Design review of a minibinder against a hydrogenase maturation protease

The target is a hydrogenase maturation protease from Eubacteriales, or possibly one domain of it. The binding site consists mostly of loops that carry both hydrophobic and acidic side chains, with a few helical residues alongside.

Target sequence: MNVKIIAIGNPIMMDDGVGISVVKELEEWLIKKEIEIIIGETDMDYCMDYIVDGDFIIIIDATNLGYEPCHVTTCPIRELDDDYRSGYSQHEMSILKGLTLYRKKVEGYFIGIEINTIKYGFELSDILQRGFMCICDNVKEEINKILRGSINA

Starting design, a 67-residue minibinder: RPPDDVYIFFIKTPNSGLVATVYAYQYGEEVEYEIVPDDPDQEIAEDEERELLAYLDELFERKRREQ

Predicted starting complex, target first:
């Protein structure tokens, strides 16, 4: 089983890039866990080149689900199909459509980070900047939970 | 001539809310852009296009510095 992190987001849209920022911050920690890192940004075809049947993937992306900014959501990828109709994460929908279109047989989880601001800019909003290390700690804990569950399954 | 690389961005413009796909074609150190709105009857306004492309240009400049 190969564990892969796929960081998605738009690096020119402030908080929309938060998933990429988190994965870059956690890079050394992820490498020590032998987790492959794919910085996909918004390029679905690029991501699909690195996904192979039987992979275990963890998609990290921004969300606007109505939670407080910085809130971290975790759910199995299988359960995201219903969120397509209720959510508006364009990148999340693009990667899921790609998995279906290319018929990738994978298991894994989605980790979402609730945004505050989507505007042109390269930096996170003040709220996400102040909460950034807390976001990173929560994402690490979610990844640890996912890995413990996968090993026990 | 074919580009060295193609990058794809999914964009929702902050002011007008235009949903589009942007293709960035890299030719050495130069990048050319194609903006394709999801609704083919829509067009991006010139001021919005200029703003978007300015940020994309800066993004690719940063990518070159990281190499």
């Amino acid at each position: 089983m190969n564990v892969k992190i796929i960081a998605i987001g738009n690096p020119i849209m402030m908080d929309d890039g938060v998933g990429i920022s988190v994965v870059k911050e956690l890079e050394e920690w992820l490498i020590k866990k032998e987790i492959e890192i794919i910085i996909g940004e918004t390029d679905m075809d690029y991501c699909m080149d690195y996904i192979v049947d039987g992979d275990f993937i963890i998609i990290i992306d921004a969300t606007n689900l109505g939670y407080e900014p910085c809130h971290v959501t975790t759910c199995p990828i299988r359960e995201l199909d219903d969120d397509y109709r209720s959510g508006y994460s364009q990148h999340e929908m693009s990667i899921l459509k790609g998995l279906t279109l290319y018929r990738k047989k994978v298991e894994g989880y989605f980790i979402g980070i609730e945004i505050n601001t989507i505007k042109y800019g390269f930096e996170l909003s003040d709220i996400l900047q102040r909460g950034f290390m807390c976001i990173c700690d929560n994402v690490k804990e979610e990844i640890n939970k996912i890995l413990r569950g996968s090993i026990n399954a | 001539r074919p580009p060295d690389d193609v990058y794809i961005f999914f964009i929702k413009t902050p002011n007008s809310g235009l949903v589009a796909t942007v293709y960035a074609y890299q030719y050495g150190e130069e990048v050319e852009y194609e903006i394709v709105p999801d609704d083919p009857d829509q067009e991006i306004a010139e001021d919005e296009e200029r703003e978007l492309l300015a940020y994309l240009d800066e993004l690719f400049e940063r990518k070159r510095r990281e190499q």

All structures here are computed, and every stated effect on binding comes from calculation rather than experiment.

In the starting design, the binder's first strand makes backbone hydrogen bonds with target Asn10 and Thr42, while its helix lies against target Pro11, Ile12 and the loop from Tyr120 to Phe122. Each mutant is made from and compared with the baseline, meaning the best design so far. All replacements are in the binder.

Mutant 1. Ile11Leu probably leaves the binder holding the target less tightly, according to the prediction. Ile11, on the first strand, only grazes target Asn10, Ile12 and Gln90, and the mutant cannot be placed reliably on the target. Those light contacts explain little, although a beta-branched residue such as isoleucine generally suits a strand better than leucine does.

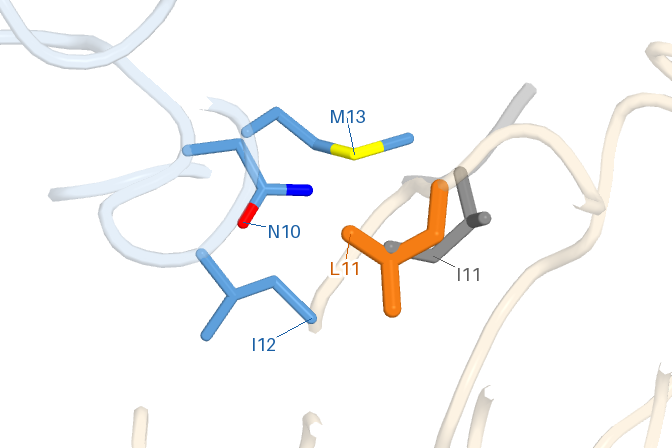
Ile11Leu overlaid on the baseline pose, with the old side chain in gray, the new one in orange, and target Asn10, Ile12 and Met13 in blue. Dashes in these pictures mark polar contacts in a single prediction; the text counts only contacts that most of the models share.

Mutant 2. Phe9His leaves the binder's predicted hold on the target looser than the baseline's. Phe9, also on the first strand, brushes target Asn10, Glu41 and Thr42, and the histidine version yields no dependable complex. A smaller, more polar ring may give the strand less hydrophobic support.

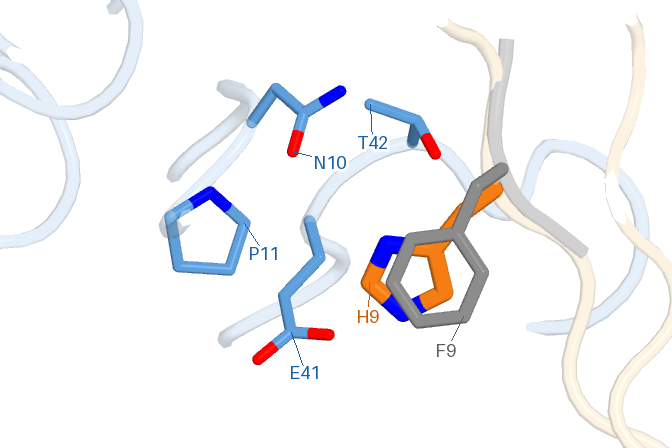
Phe9His overlaid on the baseline pose, beside target Asn10, Pro11, Glu41 and Thr42.

Mutant 3. Per the model, Ile11Thr + Glu51Phe probably impairs recognition of the target severely. The first replacement puts a polar group at a strand position with little target contact, and the second removes a helix glutamate that rests on target Tyr120. Phenylalanine could in principle stack on that tyrosine, but no trustworthy arrangement emerges, and the two effects cannot be separated.

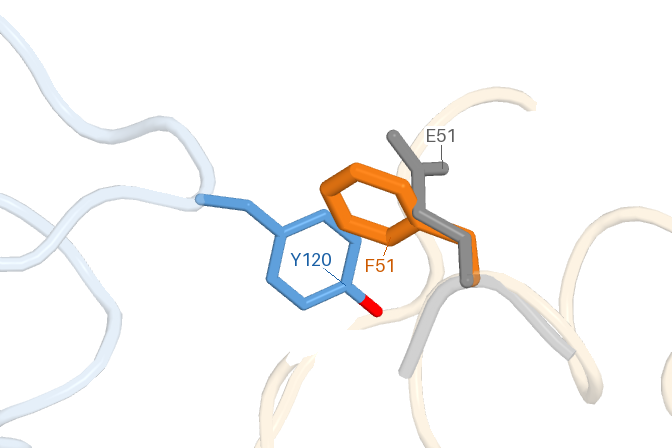
Glu51Phe superimposed on the baseline pose, next to target Tyr120.

Mutant 4. The computed outcome of Tyr55Met + Glu58Tyr is a greatly destabilized complex. On the baseline helix, Tyr55 lies against target Ile12, Tyr120, Gly121 and Phe122, and Glu58 also meets that phenylalanine. The mutant's placement is uncertain. Flexible methionine may be a poor substitute for a broad ring spanning these loops, though the added bulk at position 58 could also be responsible.

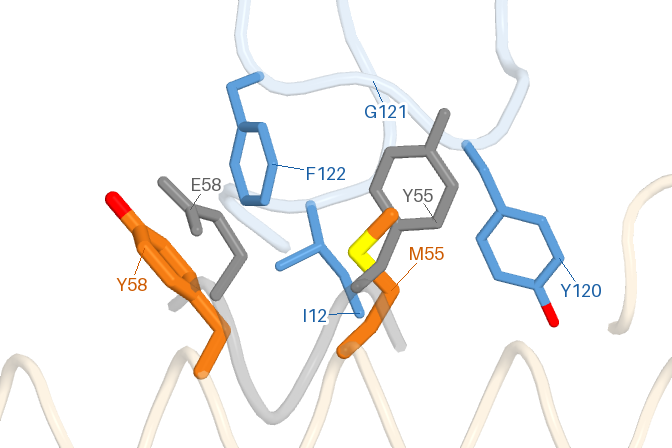
Tyr55Met + Glu58Tyr with target Ile12, Tyr120, Gly121 and Phe122.

Mutant 5. With Val19Arg + Tyr55His, the binder is expected to bind far less avidly. Val19, on the second strand, only just reaches target Gln90, whereas Tyr55 is central to the helix contact. No reliable complex is available to inspect. Histidine offers less surface to target Ile12 and the nearby aromatic rings, and arginine brings a long, charged chain to a small hydrophobic position, so either might contribute.

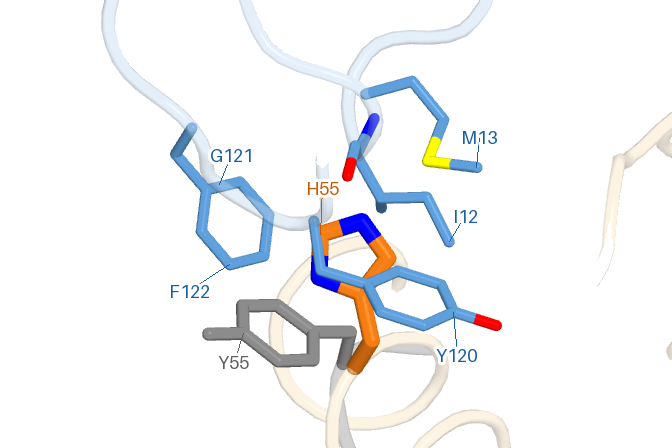
Tyr55His overlaid on the baseline pose, among target Ile12, Met13, Tyr120, Gly121 and Phe122.

Mutant 6. Thr13Asn probably leaves the binder, as modelled, binding much less tightly. Thr13 ends the first strand and makes only glancing contact with target Tyr120. The mutant has no well-defined position on the target, and the contacts do not explain so large a loss. The starting design remains the baseline.

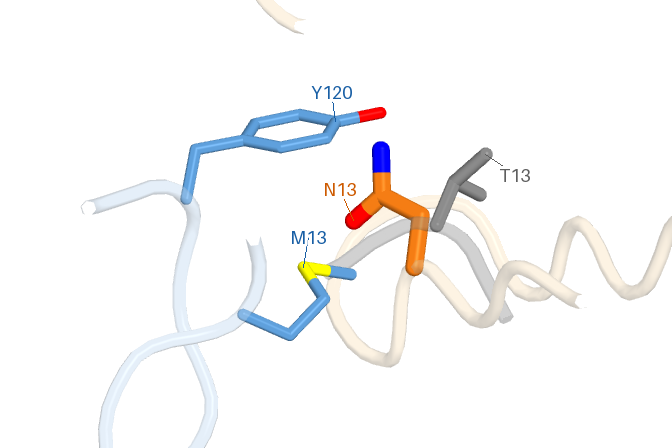
Thr13Asn superimposed on the baseline pose, near target Met13 and Tyr120.

Mutant 7. Tyr7Lys + Leu59Tyr leaves the predicted hold on the target tighter than the baseline's. On the first strand, Tyr7 scarcely reaches target Asp43, whereas Lys7 forms a salt bridge with target Glu41. On the helix, Tyr59 keeps the leucine's contacts with target Pro11, Ile12 and Phe122, and adds packing and a hydrogen bond to the same glutamate. Elsewhere, binder Tyr55 loses contact with target Ile12, and binder Lys63 comes near the like charge of target Lys24. Engaging target Glu41 from both strand and helix plausibly outweighs these costs, though neither replacement is tested alone. Both pass into the new baseline.

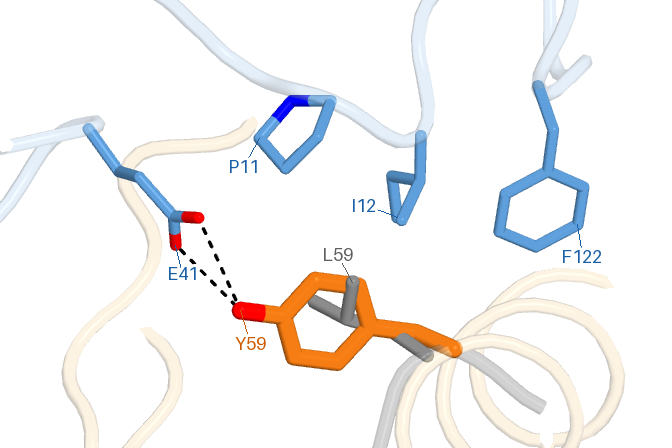
Leu59Tyr with target Pro11, Ile12, Glu41 and Phe122.

Mutant 8. Per the model, Ile8Met + Phe10Leu probably enhances recognition of the target. Both positions are on the first strand. Met8 keeps the contact with target Asp43 and reaches target Met44, while its backbone hydrogen bond moves from target Thr42 to Asp43. Leu10 retains the backbone bonds to target Asn10 and Thr42, still rests against that threonine, and now meets target Gln90 and His91. These more flexible side chains may let the strand settle better, but the gain can only be assigned to the pair. Both are carried forward.

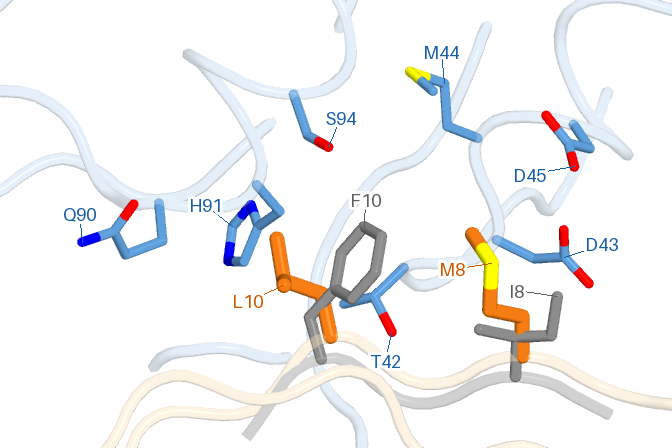
Ile8Met + Phe10Leu with target Thr42, Asp43, Met44, Asp45, Gln90, His91 and Ser94.

Mutant 9. The predicted outcome of Pro14Gln + Tyr55Lys is a much less stable complex. Pro14, in the loop after the first strand, touches target Met13 and Tyr120, while Gln14 touches target Lys119 instead. On the helix, Lys55 keeps the tyrosine's contacts with target Tyr120 and Phe122 and adds Ile12. The backbone bond of binder Met8 returns to target Thr42, and binder Tyr59 stops packing against target Glu41. A lysine may reach the same hydrophobic partners without covering them as a ring does, although losing the proline could matter as much.

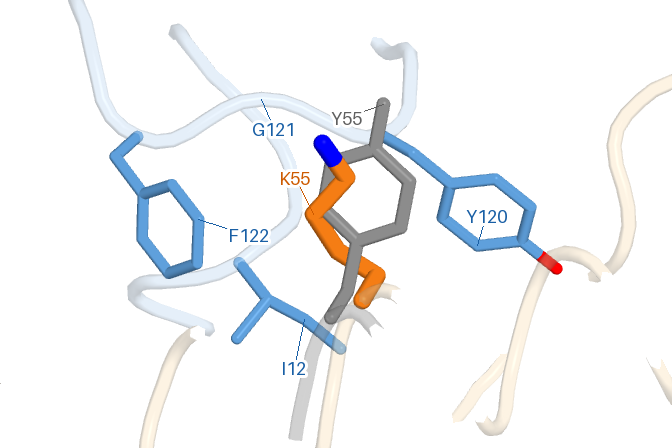
Tyr55Lys with target Ile12, Tyr120, Gly121 and Phe122.

Mutant 10. With Pro14Glu, the prediction is that the binder may well bind far less avidly. Glu14 gives up target Met13, stays against target Tyr120, and gains both a hydrogen bond to that residue's backbone and contact with target Lys119. Binder Met8 also gains a backbone bond to target Thr42. The extra bonds apparently do not compensate, perhaps because proline stiffens the loop and a carboxylate is costly to remove from water.

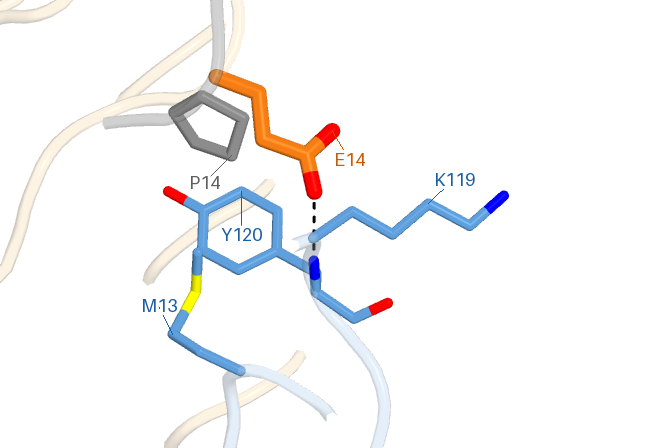
Pro14Glu beside target Met13, Lys119 and Tyr120.

Mutant 11. Glu51Lys + Arg62Trp probably leaves binding much weaker, going by the calculation. These helix positions flank the target's aromatic loop, with Glu51 against target Tyr120 and Arg62 against target Phe122. The mutant gives no credible docked structure, so it is unclear whether the charge reversal, the bulky indole or both account for the loss.

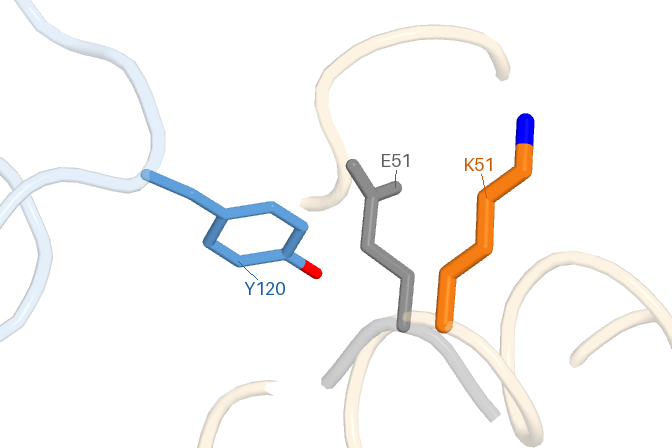
Glu51Lys next to target Tyr120.

Mutant 12. Leu56Glu leaves the modelled hold on the target far looser than the baseline's. Leu56, on the helix, makes a hydrophobic contact with target Ile12. The glutamate's position cannot be established, but a likely difficulty is that isoleucine offers nothing to offset the burial of a charge.

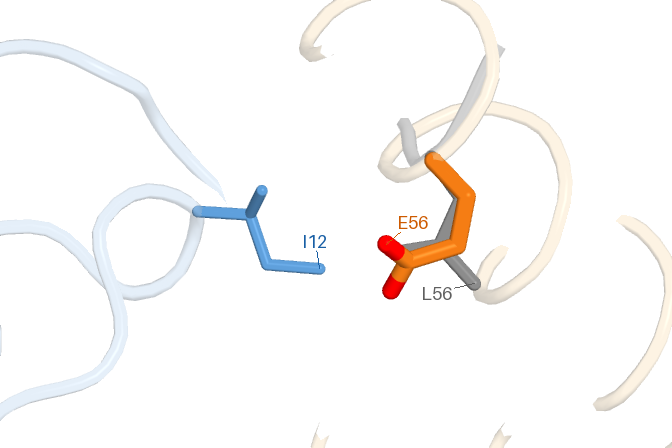
Leu56Glu overlaid on the baseline pose, facing target Ile12.

Mutant 13. Per the model, Thr13Asn probably enhances recognition of the target on this baseline. Where Thr13 only skims target Tyr120, Asn13 rests against target Met13, and the contacts of the adjoining binder loop shift. Binder Pro14 leaves target Met13 and Tyr120 for Ile118, binder Asn15 hydrogen-bonds to the backbone of that isoleucine, and binder Glu48 hydrogen-bonds to target Tyr120. Binder Met8 loses its backbone bond to target Asp43. The same replacement does very poorly in mutant 6, so its effect depends on the background, perhaps because the replacements adopted since then seat the strand differently. Asn13 joins the baseline.

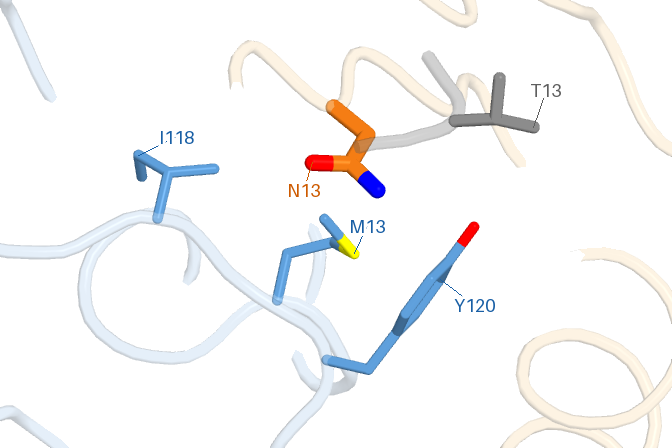
Thr13Asn with target Met13, Ile118 and Tyr120.

Mutant 14. The computed outcome of Leu52Thr is a strongly destabilized complex. Leu52 extends from the helix to target Tyr120, and the mutant has no reliable placement. Threonine is shorter, more polar and less favorable in a helix, so it may weaken both the contact and the structure behind it.

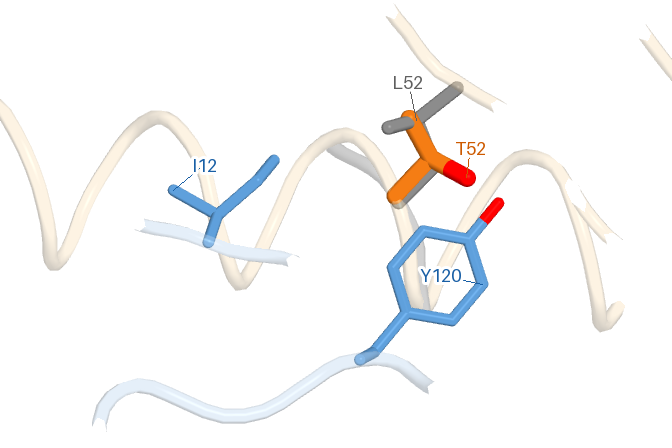
Leu52Thr superimposed on the baseline pose, with target Ile12 and Tyr120.

Mutant 15. With Tyr59Glu, the binder is predicted to bind much less avidly. From the helix, Tyr59 covers target Pro11, Ile12 and Phe122 and hydrogen-bonds to target Glu41. The mutant complex is too uncertain to read, but glutamate presumably sacrifices the hydrophobic cover and sets one negative charge near another.

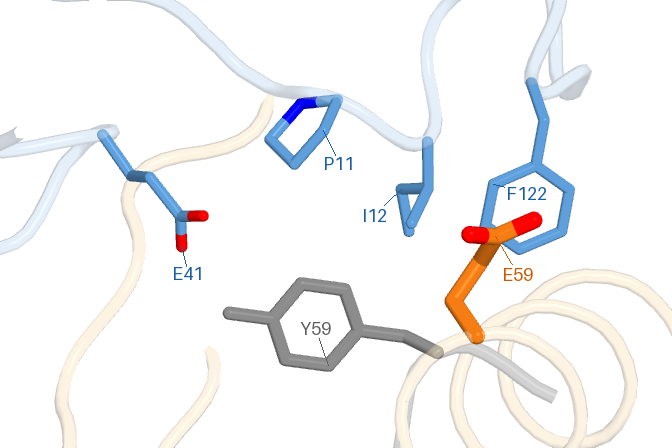
Tyr59Glu overlaid on the baseline pose, among target Pro11, Ile12, Glu41 and Phe122.

Mutant 16. Leu10Ala + Leu52Lys probably leaves the binder attached far less tightly, in the prediction. Leu10 lies against target Thr42 and makes backbone bonds to it and to target Asn10, while Leu52 meets target Tyr120. No dependable arrangement is found for the mutant. Alanine could keep the backbone bonds but offers little packing, and lysine brings charge to a hydrophobic contact, so strand and helix may both suffer.

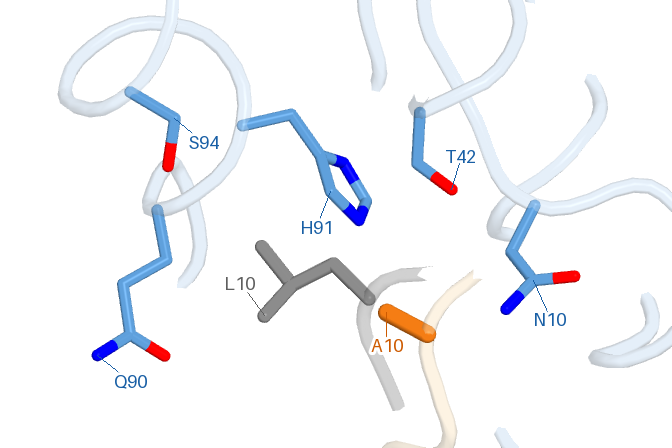
Leu10Ala overlaid on the baseline pose, with target Asn10, Thr42, Gln90, His91 and Ser94.

Mutant 17. Leu52Arg + Arg62Ala leaves the expected hold on the target much looser than the baseline's. The pair replaces the helix side chains resting on target Tyr120 and Phe122 respectively, and the new contacts cannot be determined. The result fits a preference for a nonpolar residue at position 52, although only mutant 14 isolates that position and shortening Arg62 may also contribute.

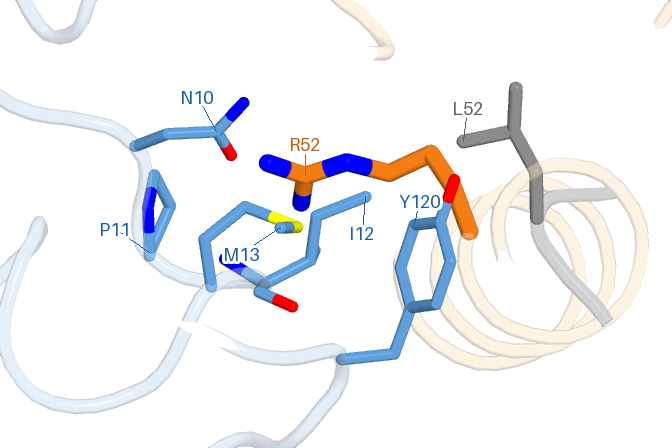
Leu52Arg superimposed on the baseline pose, with target Asn10, Pro11, Ile12, Met13 and Tyr120.

The best design overall is mutant 13, which carries Tyr7Lys + Ile8Met + Phe10Leu + Thr13Asn + Leu59Tyr. It is predicted to bind far better than the starting design, and its interface is modelled with confidence.

Final sequence: RPPDDVKMFLIKNPNSGLVATVYAYQYGEEVEYEIVPDDPDQEIAEDEERELLAYLDEYFERKRREQ

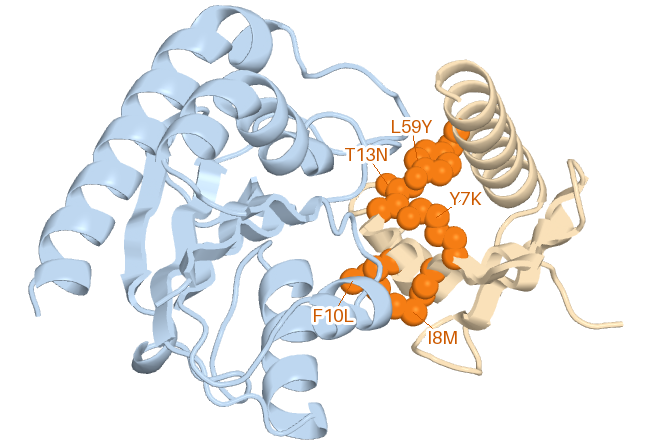
The whole final complex, with the target in pale blue, the binder in pale orange, and side chains that differ from the starting design as orange spheres.

The predictions favor a binder whose helix covers target Ile12, Tyr120 and Phe122 with hydrophobic and aromatic side chains. Here that means leucine at binder positions 52 and 56 and tyrosine at 55 and 59, bordered by the long polar chains of Glu48, Glu51, Glu58 and Arg62. The case for Tyr55 is less direct, since it is only ever replaced together with another residue. Target Glu41 appears to suit positive charges and hydrogen-bond donors, supplied by binder Lys7, Lys63 and Tyr59.

Along the binder's first strand, the predictions favor backbone pairing with target Asn10 and Thr42, supported by nonpolar side chains: Met8 and Leu10 as a pair, with Phe9 and Ile11 retained. Proline is preferred at position 14. Asparagine at 13 helps in the improved background but hurts in the starting one, so it needs rechecking whenever the rest of the binder changes.

The changes to avoid, on this computed evidence, are a negative charge at binder position 14, 56 or 59, a short polar residue at 52, and probably a positive charge at 52 or 55. Even modest replacements at positions 9 and 11 weaken predicted binding, despite how little those residues touch the target.